# Designing a minibinder against a Chloroflexota methyltransferase domain protein

The target is a methyltransferase type 11 domain-containing protein from a Chloroflexota bacterium.

Target sequence: MKINLGCGSDVRSGFVNIDRLPQGKMSQDVYRQGDIRSLDWLAEDGTVDEIIAIDCLEYLPSNEVQPAIANWAQKLVPGGILKILVPDCFVVSQAFYLGQLDLPEFLKIMFGTQENGDNRLSAIDVNTLLAIISDTGLTLILKRYEGVAIYVEASK

Starting binder sequence: MSKAQREAMIKFLKRSIPDLRDQLEDAQNAPDAGSPKTQAKIAQLRQDIAKVKRDLKEVQEQQ

This is the structural model for those sequences.
Amino acid sequence: MKINLGCGSDVRSGFVNIDRLPQGKMSQDVYRQGDIRSLDWLAEDGTVDEIIAIDCLEYLPSNEVQPAIANWAQKLVPGGILKILVPDCFVVSQAFYLGQLDLPEFLKIMFGTQENGDNRLSAIDVNTLLAIISDTGLTLILKRYEGVAIYVEASK
Amino acid sequence: MSKAQREAMIKFLKRSIPDLRDQLEDAQNAPDAGSPKTQAKIAQLRQDIAKVKRDLKEVQEQQ
Repeated sequence: MKINLGCGSDVRSGFVNIDRLPQGKMSQDVYRQGDIRSLDWLAEDGTVDEIIAIDCLEYLPSNEVQPAIANWAQKLVPGGILKILVPDCFVVSQAFYLGQLDLPEFLKIMFGTQENGDNRLSAIDVNTLLAIISDTGLTLILKRYEGVAIYVEASK
Repeated sequence: MSKAQREAMIKFLKRSIPDLRDQLEDAQNAPDAGSPKTQAKIAQLRQDIAKVKRDLKEVQEQQ
């Protein structure tokens, strides 16, 4: 099983795509409406090959980020992969300081559009993310900056 | 600026240097590193590192 968390419109073939919003006429084989903070409703521990979380962690309150990652890690098979892409709030601030982002761009990245439930509830930096991954018992495989975002891959 | 504000700025600038160097290394190792877009990003990152180093020196010398 491969899971795409917080997919929005980024529905991926071969994945169970999960978001909190209904997606109308999509099959449950393709899209599942559900809470991404715990996958206990979807999968047993040790059964998931790959979990992707792109631009979804920043929508959780700060105190819910670590428990969510810990739950996702429990779902992975041995050698299973967690992939995360999230804005790095330090790099966002740095880019704003250096004039690479204007104020509207900075606000959109940090807080979302503030429309249609697009409200970002937390800010995460690379040091915090790597600490959570380590404390969860995952092994970091890859860390790479992508614009103002940090991409990580970690294995069980 | 206050002592607390200066200390916070120094901390921010000191952290920015290794972070920008990591971003520069990632751009230089990208599959499209030879593209004009990535070469422009590499040049910008080098300028950004130089600016941060100058700003850090200036803030430290205001003591």

All structures and binding effects described here are computed predictions, and none has been measured.

## Around the target's Leu98 and Tyr145

The first design combines Asp48Val and Val52Leu in the binder's second helix, and the result is a large predicted loss. In the starting sequence, Asp48 rests against the target's Leu98, while Val52 only grazes it. Greasier side chains might seem natural beside a leucine, but the variant has no reliable modelled placement, so neither substitution can be singled out. The starting sequence remains the parent.

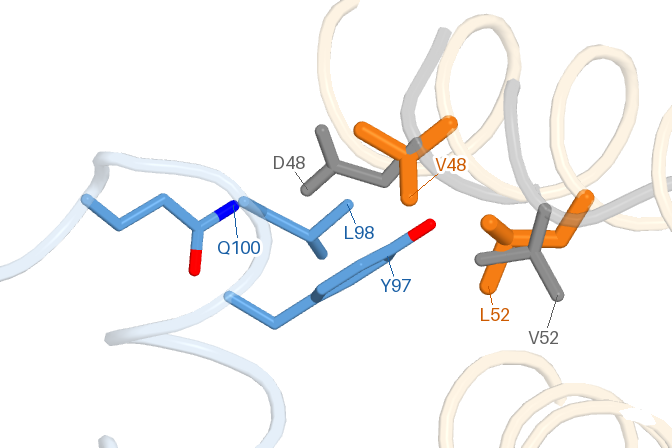
Asp48Val and Val52Leu near the target's Tyr97, Leu98 and Gln100, with old side chains in gray, new ones in orange and target residues in blue. Here and below, any dashes link polar atoms that lie close in one sampled model; the text counts only contacts that most of the models share.

Asp22Pro with Lys51Arg is predicted to destabilize the complex severely. The binder's Asp22 forms a salt bridge with the target's Lys143 and lies against Tyr145, and its Lys51 leans on the target's Leu98. Proline removes the charge and tends to disrupt a helix, making it the likelier culprit, though the two changes are not separated and the variant's docking is uncertain.

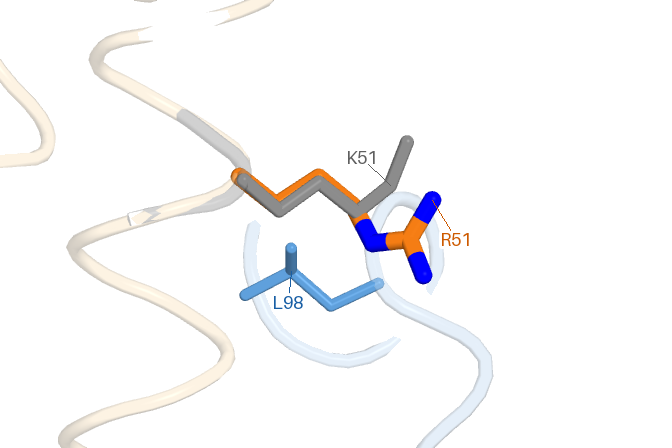
Lys51Arg beside the target's Leu98, with the variant laid onto the earlier design's pose.

With Gln23Met, in the first helix, the binder is predicted to bind more weakly. Gln23 hydrogen-bonds to the target's Gln94 and touches Tyr145. Methionine keeps the Tyr145 contact and reaches Val91, but gives up the hydrogen bond. Although the backbone of the binder's Ser16 now bonds to Gln94, the exchange apparently does not pay in this sequence.

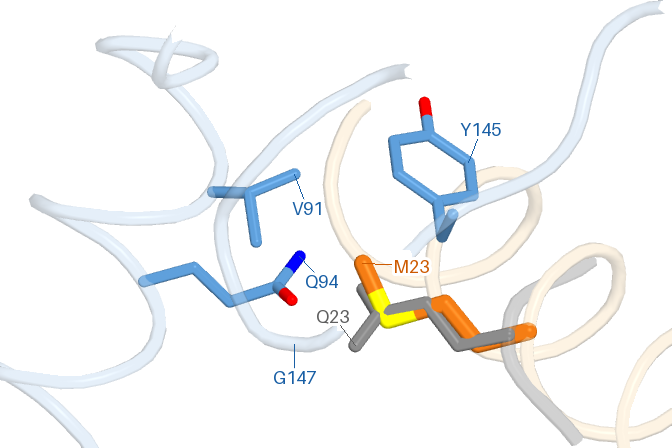
Gln23Met among the target's Val91, Gln94, Tyr145 and Gly147.

Asp48Tyr leaves predicted binding about the same. The ring stays on the target's Leu98 and extends to Gln100, so there seems to be room here but little reward for filling it. The parent sequence keeps Asp48.

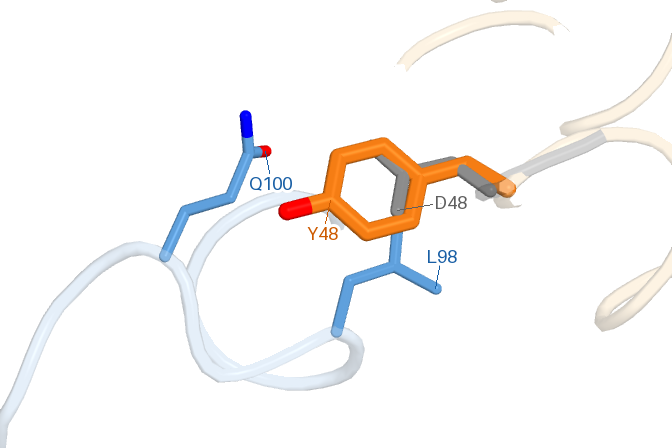
Asp48Tyr with the target's Leu98 and Gln100.

For Gln44Gly together with Asp55Glu, the predicted effect is strongly negative. The binder's Gln44 only brushes the target's Gln100, whereas its Asp55 hydrogen-bonds to Tyr97. Glycine could loosen the second helix, and the longer glutamate could misplace that bond, but no dependable model of the complex emerges to distinguish these possibilities.

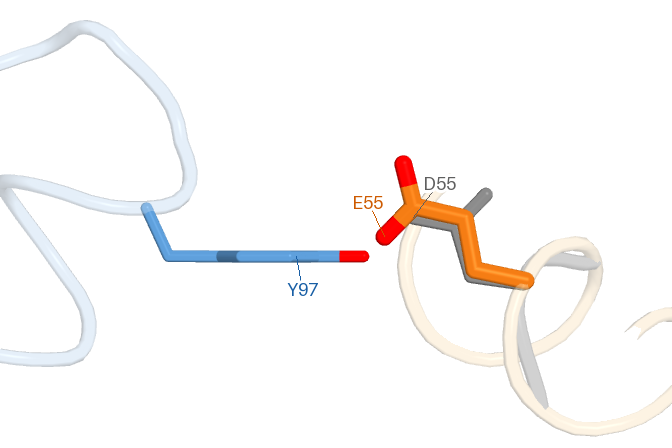
Asp55Glu near the target's Tyr97, with the variant superposed on the earlier design's pose.

## The Phe90 surface and its surroundings

Asp19Tyr is predicted to stabilize the complex. Asp19, on the binder's first helix, holds a carboxylate against the target's Phe90, a poor partner for a charge. Tyrosine covers Phe90 and also reaches Val91 and Val126, and the backbone of the binder's Ser16 gains a hydrogen bond to the target's Gln94. The ring probably helps by burying this hydrophobic patch. This design becomes the parent sequence.

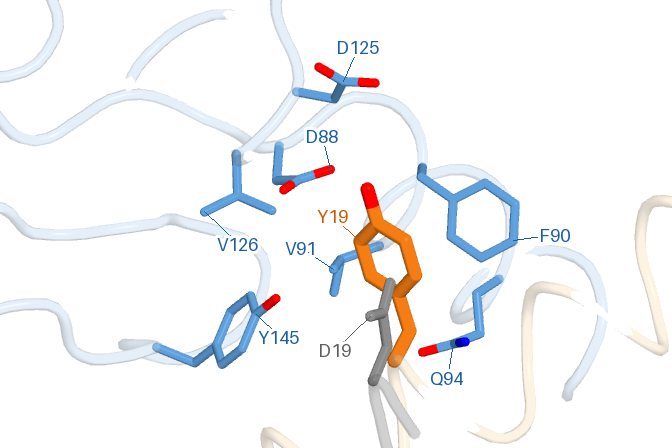
Asp19Tyr amid the target's Asp88, Phe90, Val91, Gln94, Asp125, Val126 and Tyr145.

The Gln44Leu design underperforms its parent in silico. The glutamine's marginal touch on the target's Gln100 disappears, and leucine finds no lasting partner. So small a contact hardly explains the loss, though this position may prefer a polar side chain.

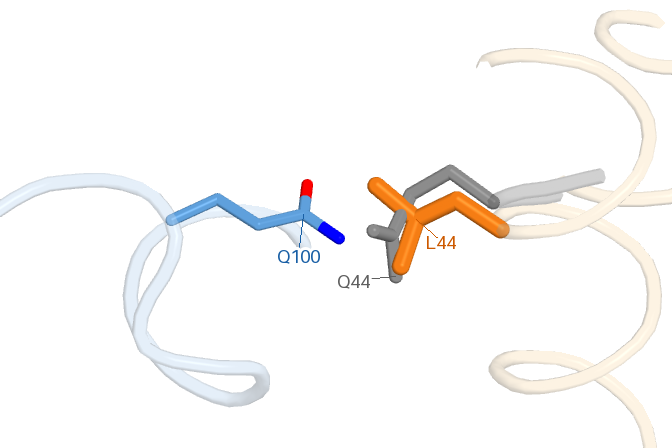
Gln44Leu near the target's Gln100.

Leu20Val also brings a predicted loss. Both residues lie against the target's Gln94, so the contacts give no clear reason. Valine is shorter and branches close to the backbone, which may fill the space less well and suit the helix less.

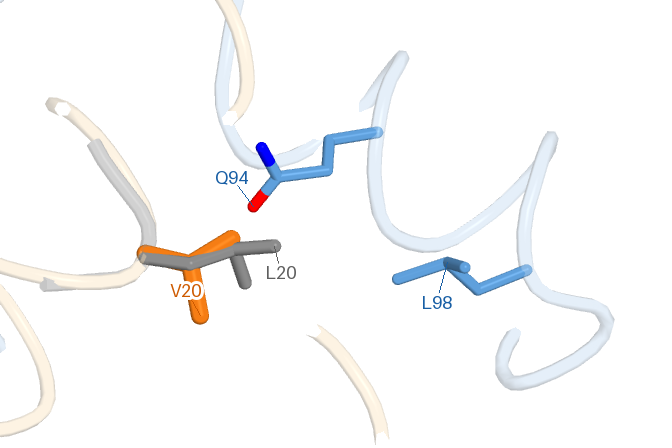
Leu20Val with the target's Gln94 and Leu98.

Pairing Leu13Phe with Ser16Glu is predicted to weaken binding greatly. In the parent sequence, Leu13 sits against the target's Tyr97, and Ser16 lies on Phe90 with its backbone bonded to Gln94. Both replacements are larger, and one brings a charge toward an aromatic ring. Crowding is plausible, but the variant cannot be placed on the target with confidence.

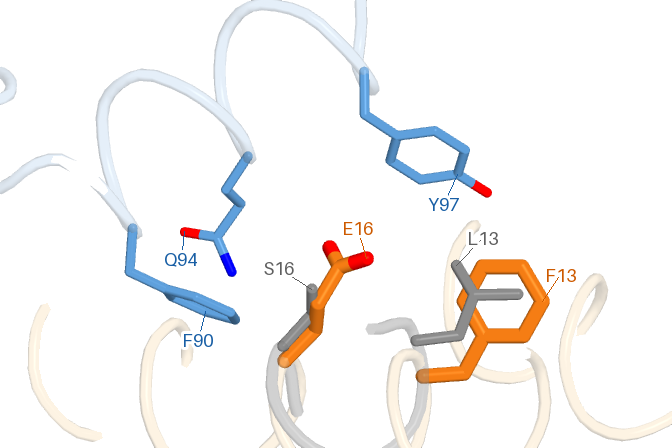
Ser16Glu and Leu13Phe near the target's Phe90, Gln94 and Tyr97.

Arg15Glu has an essentially neutral predicted effect. The binder loses its salt bridge to the target's Asp125, while glutamate still rests on Phe90. That even a charge reversal is tolerated suggests the bridge contributes little. Arg15 stays in the parent sequence.

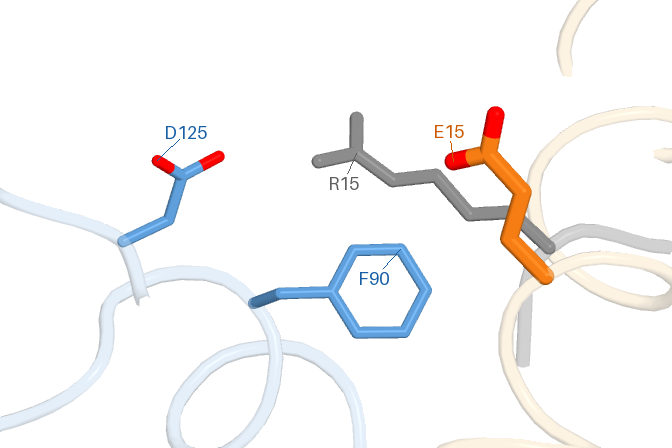
Arg15Glu beside the target's Phe90 and Asp125.

## The strand at Tyr145 and the neighboring helix

Asp26Ser with Ala30Lys performs about like the parent in silico and is not carried forward. Here the binder's Asp26 makes a salt bridge with the target's Lys143 and a hydrogen bond to the backbone of Tyr145. Serine loses the bridge but keeps the backbone bond and nestles against Arg144 and Tyr145, which may be enough. Binder position 30, in a loop, makes no persistent contact with either side chain.

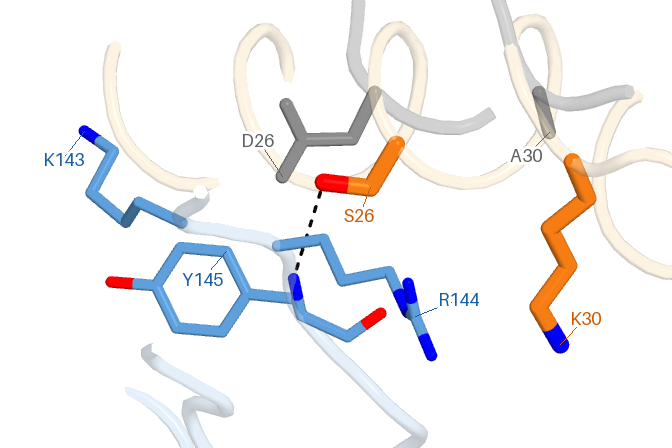
Asp26Ser and Ala30Lys, shown with the target's Lys143, Arg144 and Tyr145.

Ser16Gln plus Gln23Trp gives a large predicted loss. Gln16 adds packing and a hydrogen bond to the target's Gln94, while Trp23 trades its predecessor's bond to Gln94 for contact with Val91 and stays on Tyr145. The binder's Leu20 and Lys51 also pick up the target's Leu98 and Tyr97, respectively. However, its Tyr19 leaves the target's Val126, and its Asp26 loses the bond to the Tyr145 backbone. The added bulk may shift the helix, making new contacts at the expense of better ones.

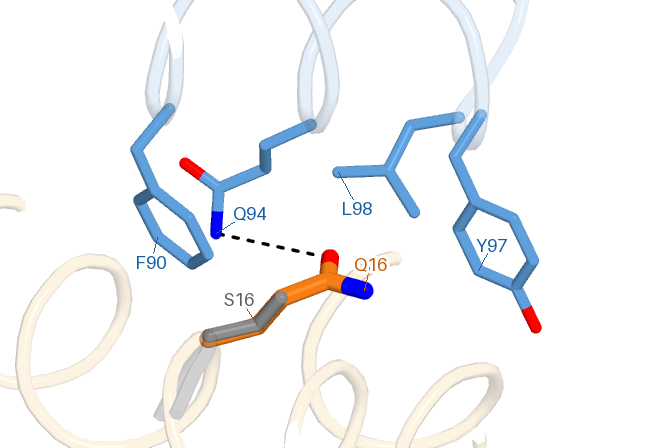
Ser16Gln with the target's Phe90, Gln94, Tyr97 and Leu98.

With Ser16Ala and Gln23Met, the binder is predicted to bind more tightly, and this design becomes the parent sequence. Ala16 stays on the target's Phe90 and Met23 lies across Val91 and Tyr145, with neither position now hydrogen-bonding to Gln94. The binder's Tyr19 gains a hydrogen bond to the target's Asp88 and packs against both Asp88 and Tyr145.

Gln23Met alone was unfavorable in the starting sequence, so context matters. Small, helix-favoring alanine may let Tyr19 and Met23 settle together on the hydrophobic surface, but these designs do not separate its contribution from that of having Tyr19 already present.

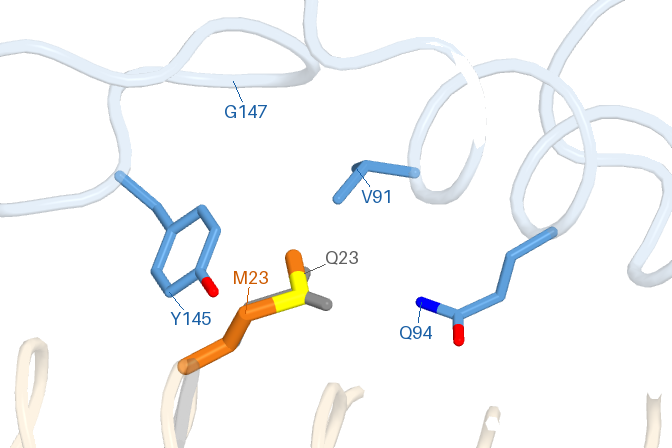
Gln23Met beside the target's Val91, Gln94, Tyr145 and Gly147.

## The interface rim and the Tyr97 region

Lys41Ile, in the second helix, yields a predicted gain and joins the parent sequence. Lysine only skims the target's Tyr145, and isoleucine has no consistent target contact. The binder's distant Met9 now meets the target's Tyr97. An indirect effect on how the helices sit is possible, but the local contacts do not explain the gain.

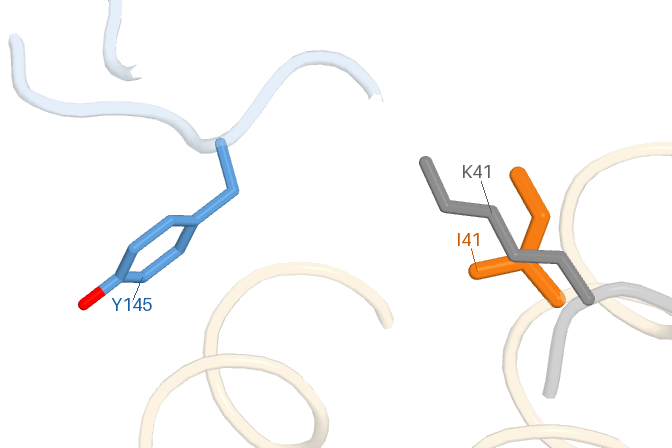
Lys41Ile and the target's Tyr145.

Arg15Gln makes no appreciable predicted difference, and the parent sequence stands. Like glutamate earlier, glutamine keeps contact with the target's Phe90 without the salt bridge to Asp125, again suggesting that the charge is dispensable.

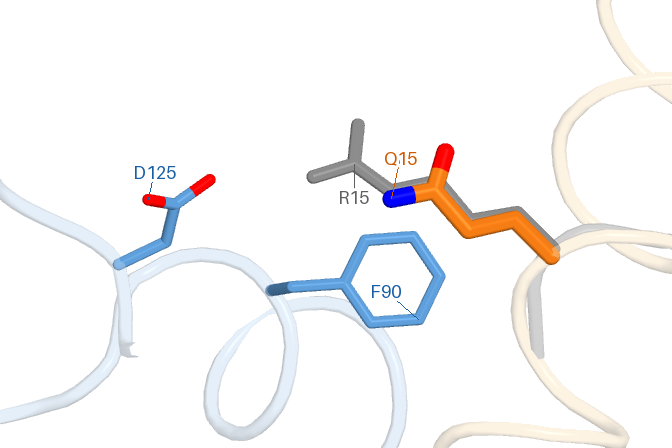
Arg15Gln next to the target's Phe90 and Asp125.

Predicted binding is likewise about level after Arg54Lys, which is not retained. This second-helix substitution preserves the charge, and neither side chain steadily engages the target.

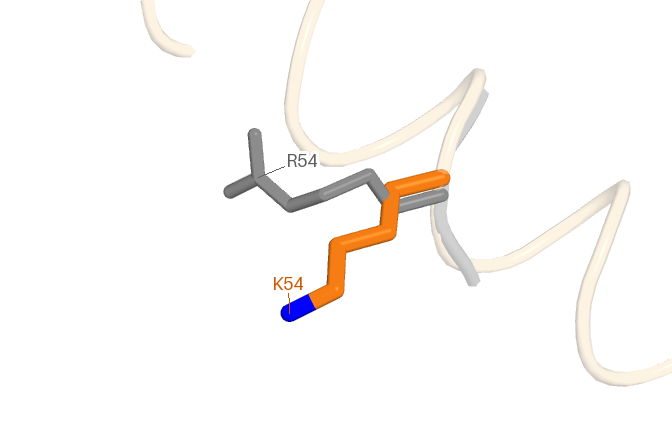
Arg54Lys, with no target residue close enough to be drawn.

Phe12Val with Leu13Phe underperforms by a wide margin in silico. The binder's Phe12 spans the target's Phe90, Ser93, Gln94 and Tyr97, and valine holds on to none of them. Phe13 still meets Tyr97, but the binder's Met9 no longer does. Losing the ring at position 12 is the most obvious explanation, although Leu13Phe appears in another badly affected design and may share the blame.

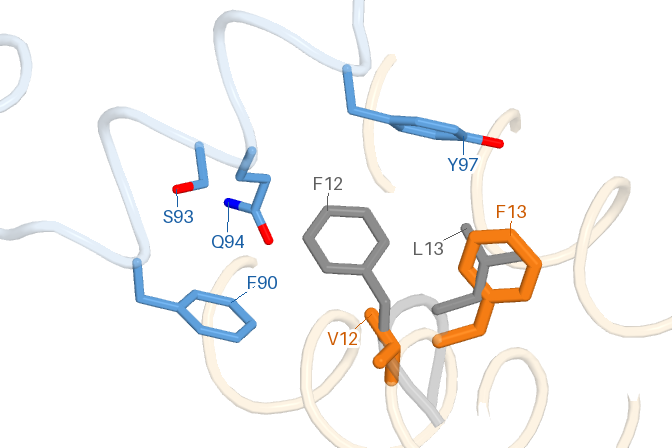
Phe12Val and Leu13Phe with the target's Phe90, Ser93, Gln94 and Tyr97.

Arg15Gln combined with Asp26Asn is predicted to bind about as well as the parent sequence, which is kept. Gln15 again stays on the target's Phe90 and forgoes Asp125. Asn26 preserves the packing on Arg144 and Tyr145 and the bond to the Tyr145 backbone, and adds one to the Lys143 backbone. A neutral polar group seems to serve as well as an acid here.

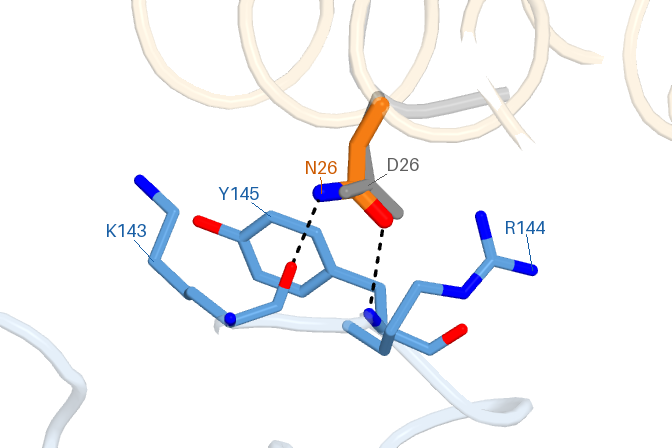
Asp26Asn alongside the target's Lys143, Arg144 and Tyr145.

## What the target asks of a binder

The best design carries Ser16Ala, Asp19Tyr, Gln23Met and Lys41Ile. It is predicted to bind far more tightly than the starting sequence, with a confidently modelled interface.

Final binder sequence: MSKAQREAMIKFLKRAIPYLRDMLEDAQNAPDAGSPKTQAIIAQLRQDIAKVKRDLKEVQEQQ

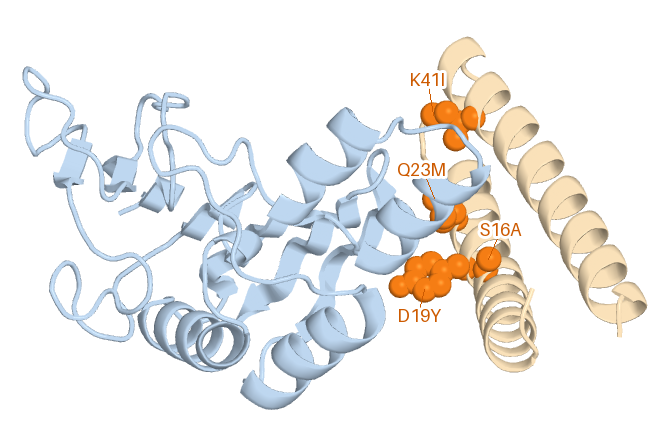
The whole final complex, with the target in pale blue, the binder in pale orange and side chains that differ from the start as orange spheres.

The predictions favor a first helix that covers the target's hydrophobic surface from Tyr97 through Phe90 and Val91 to Tyr145. On the binder, that means a ring at position 12, leucines at 13 and 20, and a tyrosine at 19 that can both pack and hydrogen-bond to the target's Asp88. Methionine at 23 is favored in the company of Tyr19 and a small Ala16.

Toward the edges, the favored design keeps the binder's Asp22 against the target's Lys143 and its Asp55 against Tyr97, though neither is tested alone. Binder position 26 accepts small polar residues that bond to the target's Tyr145 backbone, and positions 15, 48 and 54 tolerate some variation. The second helix does better with isoleucine than lysine at 41, and with glutamine than leucine at 44, for reasons that remain unclear.

The predictions argue against shortening Leu20 and, from paired substitutions only, against shrinking Phe12, enlarging positions 13 and 16, placing tryptophan at 23, introducing proline or glycine into the helices, or combining Val48 with Leu52. Additional contacts alone do not guarantee tighter predicted binding.